Scientist: What surface does this nanobody cover on the sulfur carrier protein FdhD?

The target sequence is: MSTRDYQGQKYQKNQRALVRDVLTVEEALQITINNFPFTVTMRTPGNDRALIRGLLFSEDVYRGDNAALSLAYRQKNAITRIANVTLDKSLLGAGIKSTRSLLSVSSCGICGRQELDDASTFKDCLTKKTTISVGKMAASFDRMRTQQDDFLRSGGSHAAAAFSETGDLLSLMEDIGRHNAVDKVIGDLLWKDQLEQASYLLVSGRISYEIVSKAYIAQIPILAAVSAPSSLAVEYSKQFGLTLLGFCRGERATCYANDWRLTL

The starting binder is: EVQLVESGGGVVQPGRSLRLSCAASGFTLRIHTMHWVRQAPGKGLEWIGNIDDDGDPDYNPSLKSLVTISRDDSTNTLYLQMNSLRAEDTAIYYCARSSPSRSALAYWGKGTLVTVSS

Predicted structure:
Amino acid sequence: MSTRDYQGQKYQKNQRALVRDVLTVEEALQITINNFPFTVTMRTPGNDRALIRGLLFSEDVYRGDNAALSLAYRQKNAITRIANVTLDKSLLGAGIKSTRSLLSVSSCGICGRQELDDASTFKDCLTKKTTISVGKMAASFDRMRTQQDDFLRSGGSHAAAAFSETGDLLSLMEDIGRHNAVDKVIGDLLWKDQLEQASYLLVSGRISYEIVSKAYIAQIPILAAVSAPSSLAVEYSKQFGLTLLGFCRGERATCYANDWRLTL
Amino acid sequence: EVQLVESGGGVVQPGRSLRLSCAASGFTLRIHTMHWVRQAPGKGLEWIGNIDDDGDPDYNPSLKSLVTISRDDSTNTLYLQMNSLRAEDTAIYYCARSSPSRSALAYWGKGTLVTVSS
């Protein structure tokens, strides 16, 4: 059976214009918590449940059990969706306040990062002893690329994928925003109770320090990308005890931090 | 206080180019992921693109050939260059700063109106 999709899915026909529109879709998701405004994210539709869960986790708004959290959706108009998160307000984390926060992130900027106030950002180094070979890393990137091509044929999307210690693909997500793709993976793993199984996270785009922070918060010890990371991403990876790889193409990779998790 | 002020909007003829500015105060723009978003009359928000702390832009694929995002760290200013403007590019254009995790848009400017008409 082949639908072309977009090939494969958008074969709903009358749809030549829709085909092009699908390739470019980036739409607002408005998020409310207990019906009060919280934030807006611009994302690729289709995985909002995962995105919301991961965003709340990464932002320290909610990191608890799945059972306490429920989602309801409404379409505001043709390209804007509203999602309401319901949970007991006593369970909200400090991140509800810091969505507008300028805590040390700006003092962690490129010009002053050696002099940072680290009290709020650095608790413990990751000590997890997971290892991965360069060859397994390369195979995992090939798998991510192949499944991305089969699933969504957009030249403008970013992908993220999480793998188990044994190299099993646990989650693959795409978004026009690279940070959203990572939050979708983390949220998917949270909903499936598989976050503890995630040993390495691959991304197709550049690694920012915020992507390093998301991996650290999720306790995923190995982070790799096809492109170079930022200098601040390298600095935070060293401080967090996170293994950081860049320029991962073919059987080539550059390790920027914590190479003790790599084997040949 | 975090503030974002867009400027450079106005009436422009189809086929022309326009550059919008976003002056940031209360924070160092360079170390944040900054976004441009627009809203056409009666429509929802449409993401245009962003630029990260290393200066690497990402764009909405439907607009990629028509827009360029850049910044000037010395003036703490974000720019949107738009080329070959069309009537459907008529919108209010906003700049916005990402949340701490970069997944959400936490701080918004008030917008600048661009009208593309002959």

Colleague: It covers a patch of strands, helices and loops that mixes nonpolar residues, such as V40 and M42, with charged ones, including E59, R178, R206 and E210. Numbering runs sequentially along each chain, not by an antibody scheme. All structures and outcomes here are computed predictions, with nothing measured.

Scientist: Take F to W at binder position 27, in CDR1. What does the phenylalanine touch, and is the mutant a stronger binder or a weaker one?

Colleague: The starting design has no reliable placement on FdhD, so its contacts are unknown. The mutant is predicted to be far stronger and becomes the template, the design that further replacements build on. W27 makes no consistent target contact, so contacts don't explain the gain.

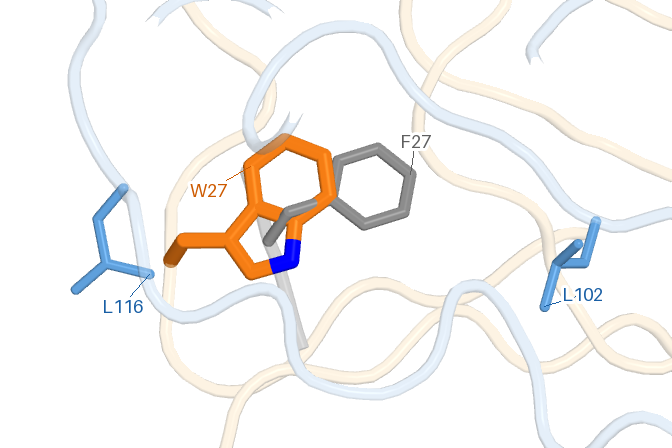
F to W at binder position 27, with the old side chain gray, the new one orange, and target L102 and L116 blue. Dashes in these pictures mark polar contacts in a single prediction; only those that persist from model to model count as bonds in the text.

Scientist: In CDR2, D54 rests against target R206 and forms a salt bridge with it. Does D to N at position 54 improve binding, or is it a liability?

Colleague: It's a large predicted liability. The mutant has no dependable pose in which to read contacts. Asparagine has a similar shape but no charge, which suggests that the attraction to R206 matters.

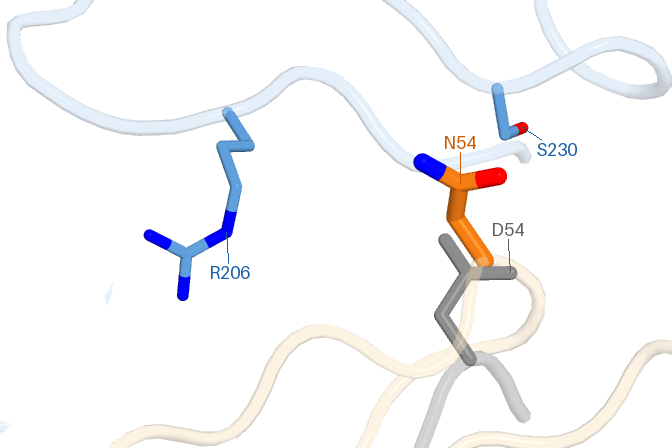
D to N at position 54, with target R206 and S230.

Scientist: P100, in CDR3, lies against target S98. Rank P to I at position 100 against the template: which binds more strongly?

Colleague: The template, by a wide computed margin. The mutant's placement is uncertain. Proline restricts the backbone, so it may hold a loop shape that isoleucine cannot.

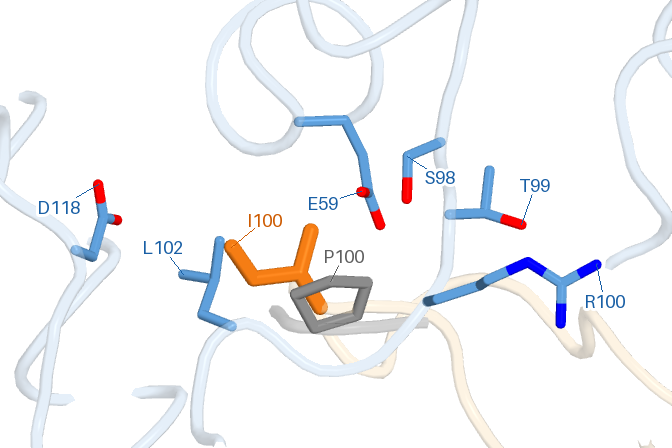
P to I at position 100, with target residues including S98, T99 and R100.

Scientist: A104, also in CDR3, touches target T39. Does A to L at position 104 make a stronger binder or a weaker one?

Colleague: A far weaker one in the prediction, with no clear binding arrangement. Leucine may need more room than the alanine methyl has beside that target strand.

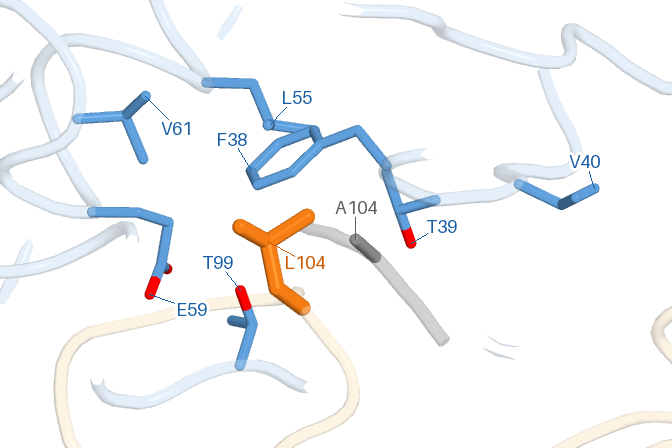
A to L at position 104, with target residues including T39, V40 and L55.

Scientist: S99 in CDR3 hydrogen-bonds to target E59 and contacts T99. Does S to Y at position 99 help or hurt?

Colleague: It's expected to hurt badly, and no trustworthy complex emerges. Tyrosine keeps a hydroxyl, but its ring probably carries it too far out to reproduce serine's bond.

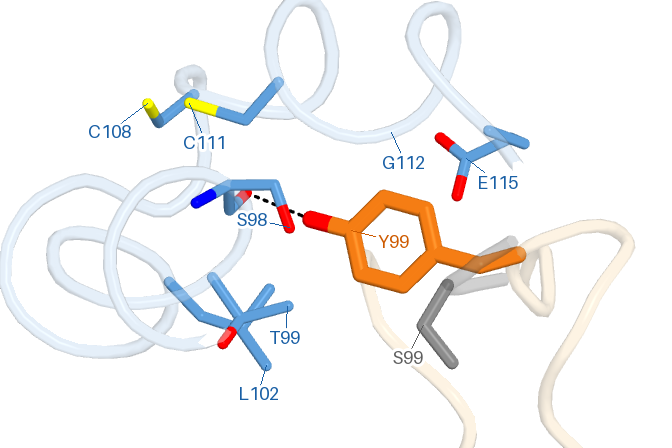
S to Y at position 99, with target residues including S98, T99 and E115.

Scientist: Return to binder A104, against target T39. How does A to T at position 104 rank against the template?

Colleague: The template is predicted to bind much more strongly, and the mutant's contacts are unresolved. Both polar threonine and nonpolar leucine do poorly here, so added size is the likely problem.

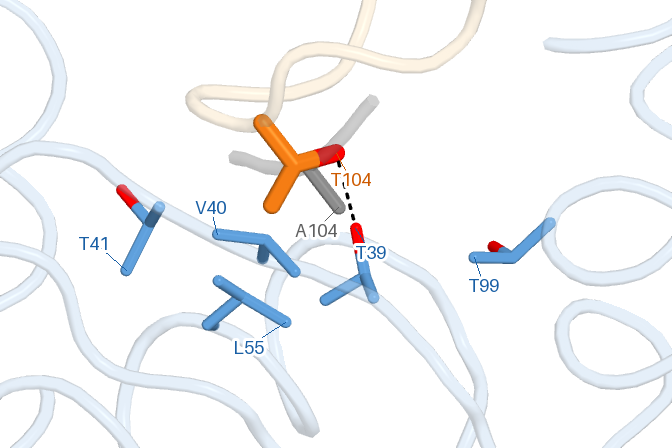
A to T at position 104, with target residues including T39, V40 and T41.

Scientist: The backbone of L105, in CDR3, hydrogen-bonds to target S101 and to the backbone of target V40. Is the binder stronger or weaker with L to M at position 105?

Colleague: Much weaker, as modelled, and it cannot be placed reliably. Methionine could make the same backbone bonds, so they don't explain the loss. Leucine's branched shape may help position this segment.

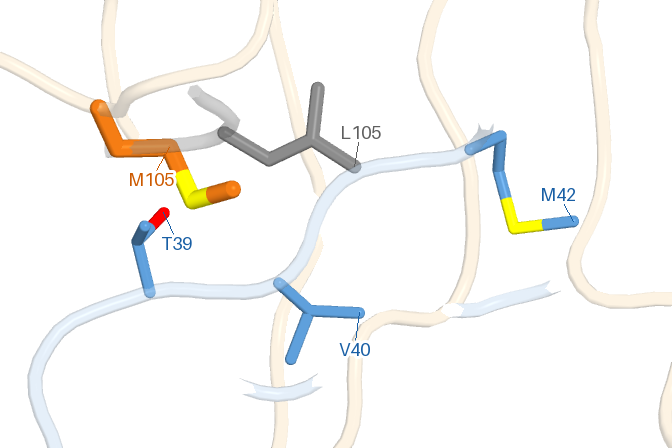
L to M at position 105, with target T39, V40 and M42.

Scientist: G26, in CDR1, has no regular partner on the target. Is G to L at position 26 an improvement or a liability?

Colleague: A serious liability in the computation, leaving the binding pose in doubt. No lost contact at this position accounts for it. The loop may need a backbone angle that comes easily to glycine.

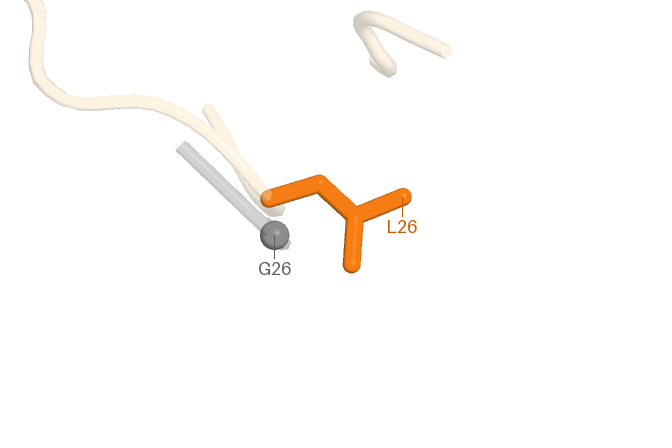
G to L at position 26, with no target residue near enough to draw.

Scientist: R97, at the base of CDR3, forms a salt bridge with target E115. Which binds more strongly, the template or R to Y at position 97?

Colleague: The template is predicted to be far stronger. The mutant has no convincing pose of its own. Tyrosine cannot supply a positive charge to E115, which plausibly contributes.

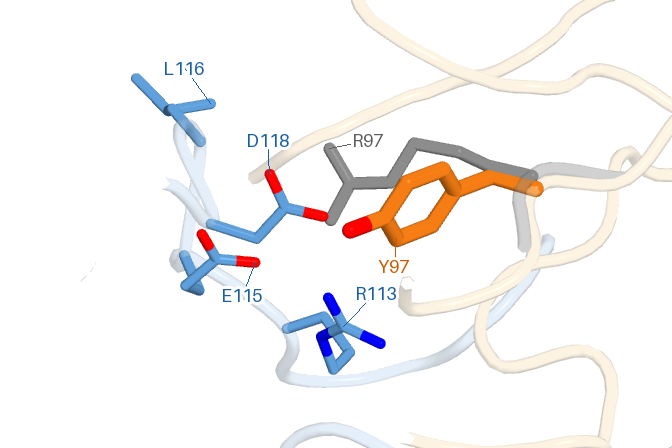
R to Y at position 97, overlaid on the template's pose, with target R113, E115, L116 and D118.

Scientist: Consider G to I at position 26, where the glycine lacks a consistent target contact. Stronger or weaker?

Colleague: Far weaker is the prediction, again without a settled placement. Together with leucine, this suggests that the loop tolerates bulky side chains poorly here.

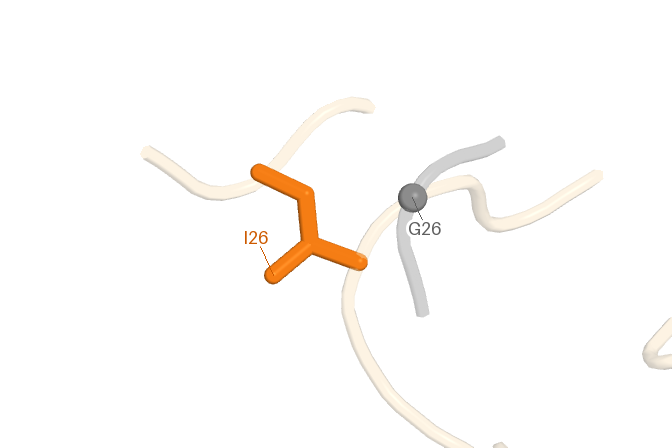
G to I at position 26, with no target residue near enough to draw.

Scientist: R102 in CDR3 lies against target H179 and E210, hydrogen-bonding to the first and forming a salt bridge with the second. Its backbone bonds to E59, and its charge sits near the similarly positive R178. Does R to W at position 102 help or hurt?

Colleague: It sharply reduces predicted binding, and the new contacts cannot be established. The broad, rigid indole may fit poorly among these polar residues.

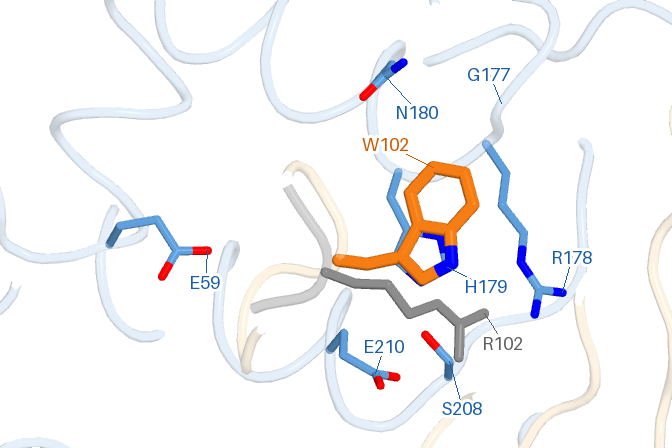
R to W at position 102, with target residues including E59, R178, H179 and E210.

Scientist: Next door, binder S101 touches target S58, E59 and K214, hydrogen-bonding to the latter two through both side chain and backbone. How does S to L at position 101 rank against the template?

Colleague: The mutant is predicted to be stronger and becomes the template, carrying W27 with it. L101 gives up the side-chain hydrogen bonds, keeps the other contacts and reaches target E210 and S213. The added packing along that helix probably outweighs the lost hydroxyl.

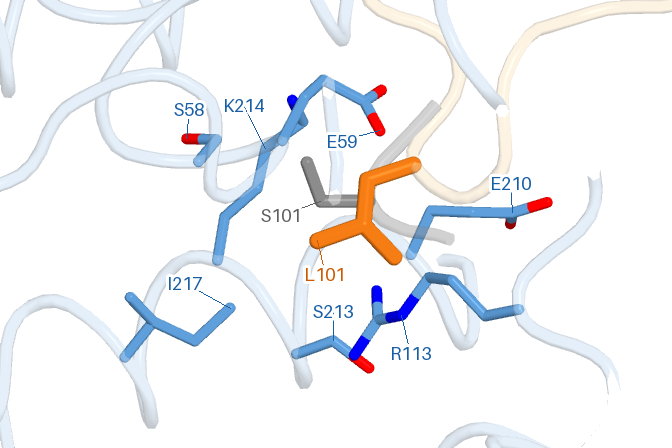
S to L at position 101, with target residues including E59, E210, S213 and K214.

Scientist: In this template, R102 still touches target H179, pairs with E210, bonds to E59 through its backbone and sits near R178. Does R to Y at position 102 give a stronger binder or a weaker one?

Colleague: A much weaker one, by the prediction. Y102 keeps the backbone bond and still touches H179 and E210, while both the salt bridge and the like-charge encounter disappear. As with tryptophan, a rigid ring may be hard to accommodate.

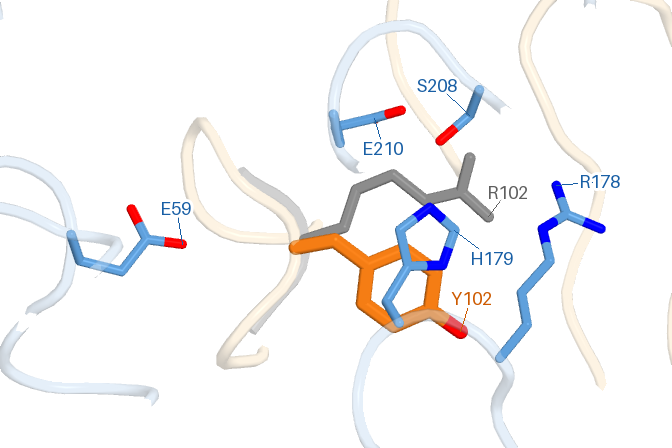
R to Y at position 102, with target E59, R178, H179, S208 and E210.

Scientist: Starting from those same arginine contacts, does R to G at position 102 improve binding, or is it a liability?

Colleague: It greatly improves predicted binding, and this mutant becomes the template. G102 keeps only the backbone bond to E59. Elsewhere, binder T33 gains a hydrogen bond to target E210, D53 settles against target Y209, and D56 forms a salt bridge with target R178. Binder L4 loses its packing against target S104, as does L101 against E210.

Removing the side chain probably relieves crowding and repulsion, letting CDR1 and CDR2 engage. Glycine lacks arginine's salt bridge too, so bulk better explains the aromatic results.

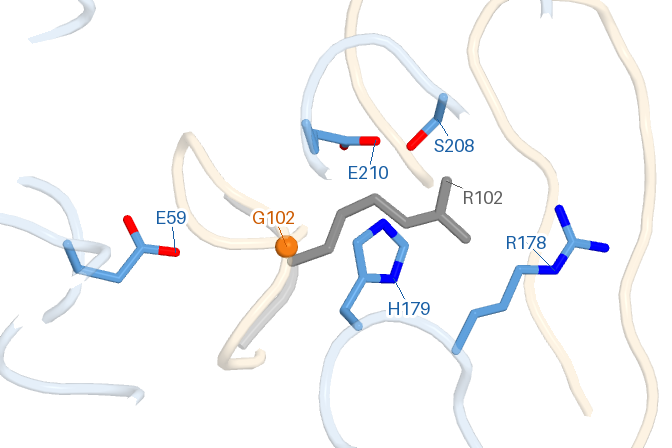
R to G at position 102, with target E59, R178, H179, S208 and E210.

Scientist: Which design is best overall?

Colleague: The one combining F to W at position 27, S to L at position 101 and R to G at position 102. It has a confidently modelled interface and is predicted to bind far better than the start.

Its sequence is: EVQLVESGGGVVQPGRSLRLSCAASGWTLRIHTMHWVRQAPGKGLEWIGNIDDDGDPDYNPSLKSLVTISRDDSTNTLYLQMNSLRAEDTAIYYCARSSPLGSALAYWGKGTLVTVSS

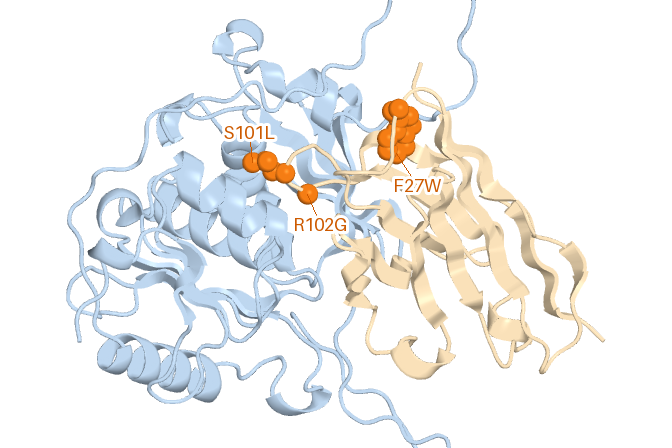
The whole final complex, with the target pale blue, the binder pale orange and the side chains that differ from the start as orange spheres.

Scientist: What does this target want from a binder?

Colleague: The predictions favor a closely fitting CDR3. Binder S99, S103 and the backbone at 101 and 102 hydrogen-bond to target E59, while L105, A106 and framework W108 pair with the target's backbone. Acidic D52, D54, D56 and D58 meet the target's R178 and R206 patch, and basic R97 meets E115. Framework L45 and W47 cover target M42, though no replacement tests them.

In the binder, the favored choices are leucine at 101 and 105, glycine at 102, proline at 100, small residues at 99 and 104 and, for reasons the contacts don't reveal, G26 and W27. The predictions argue against removing the charge at 54 or 97, adding bulk at 26, 99 or 104, and putting an aromatic ring at 102.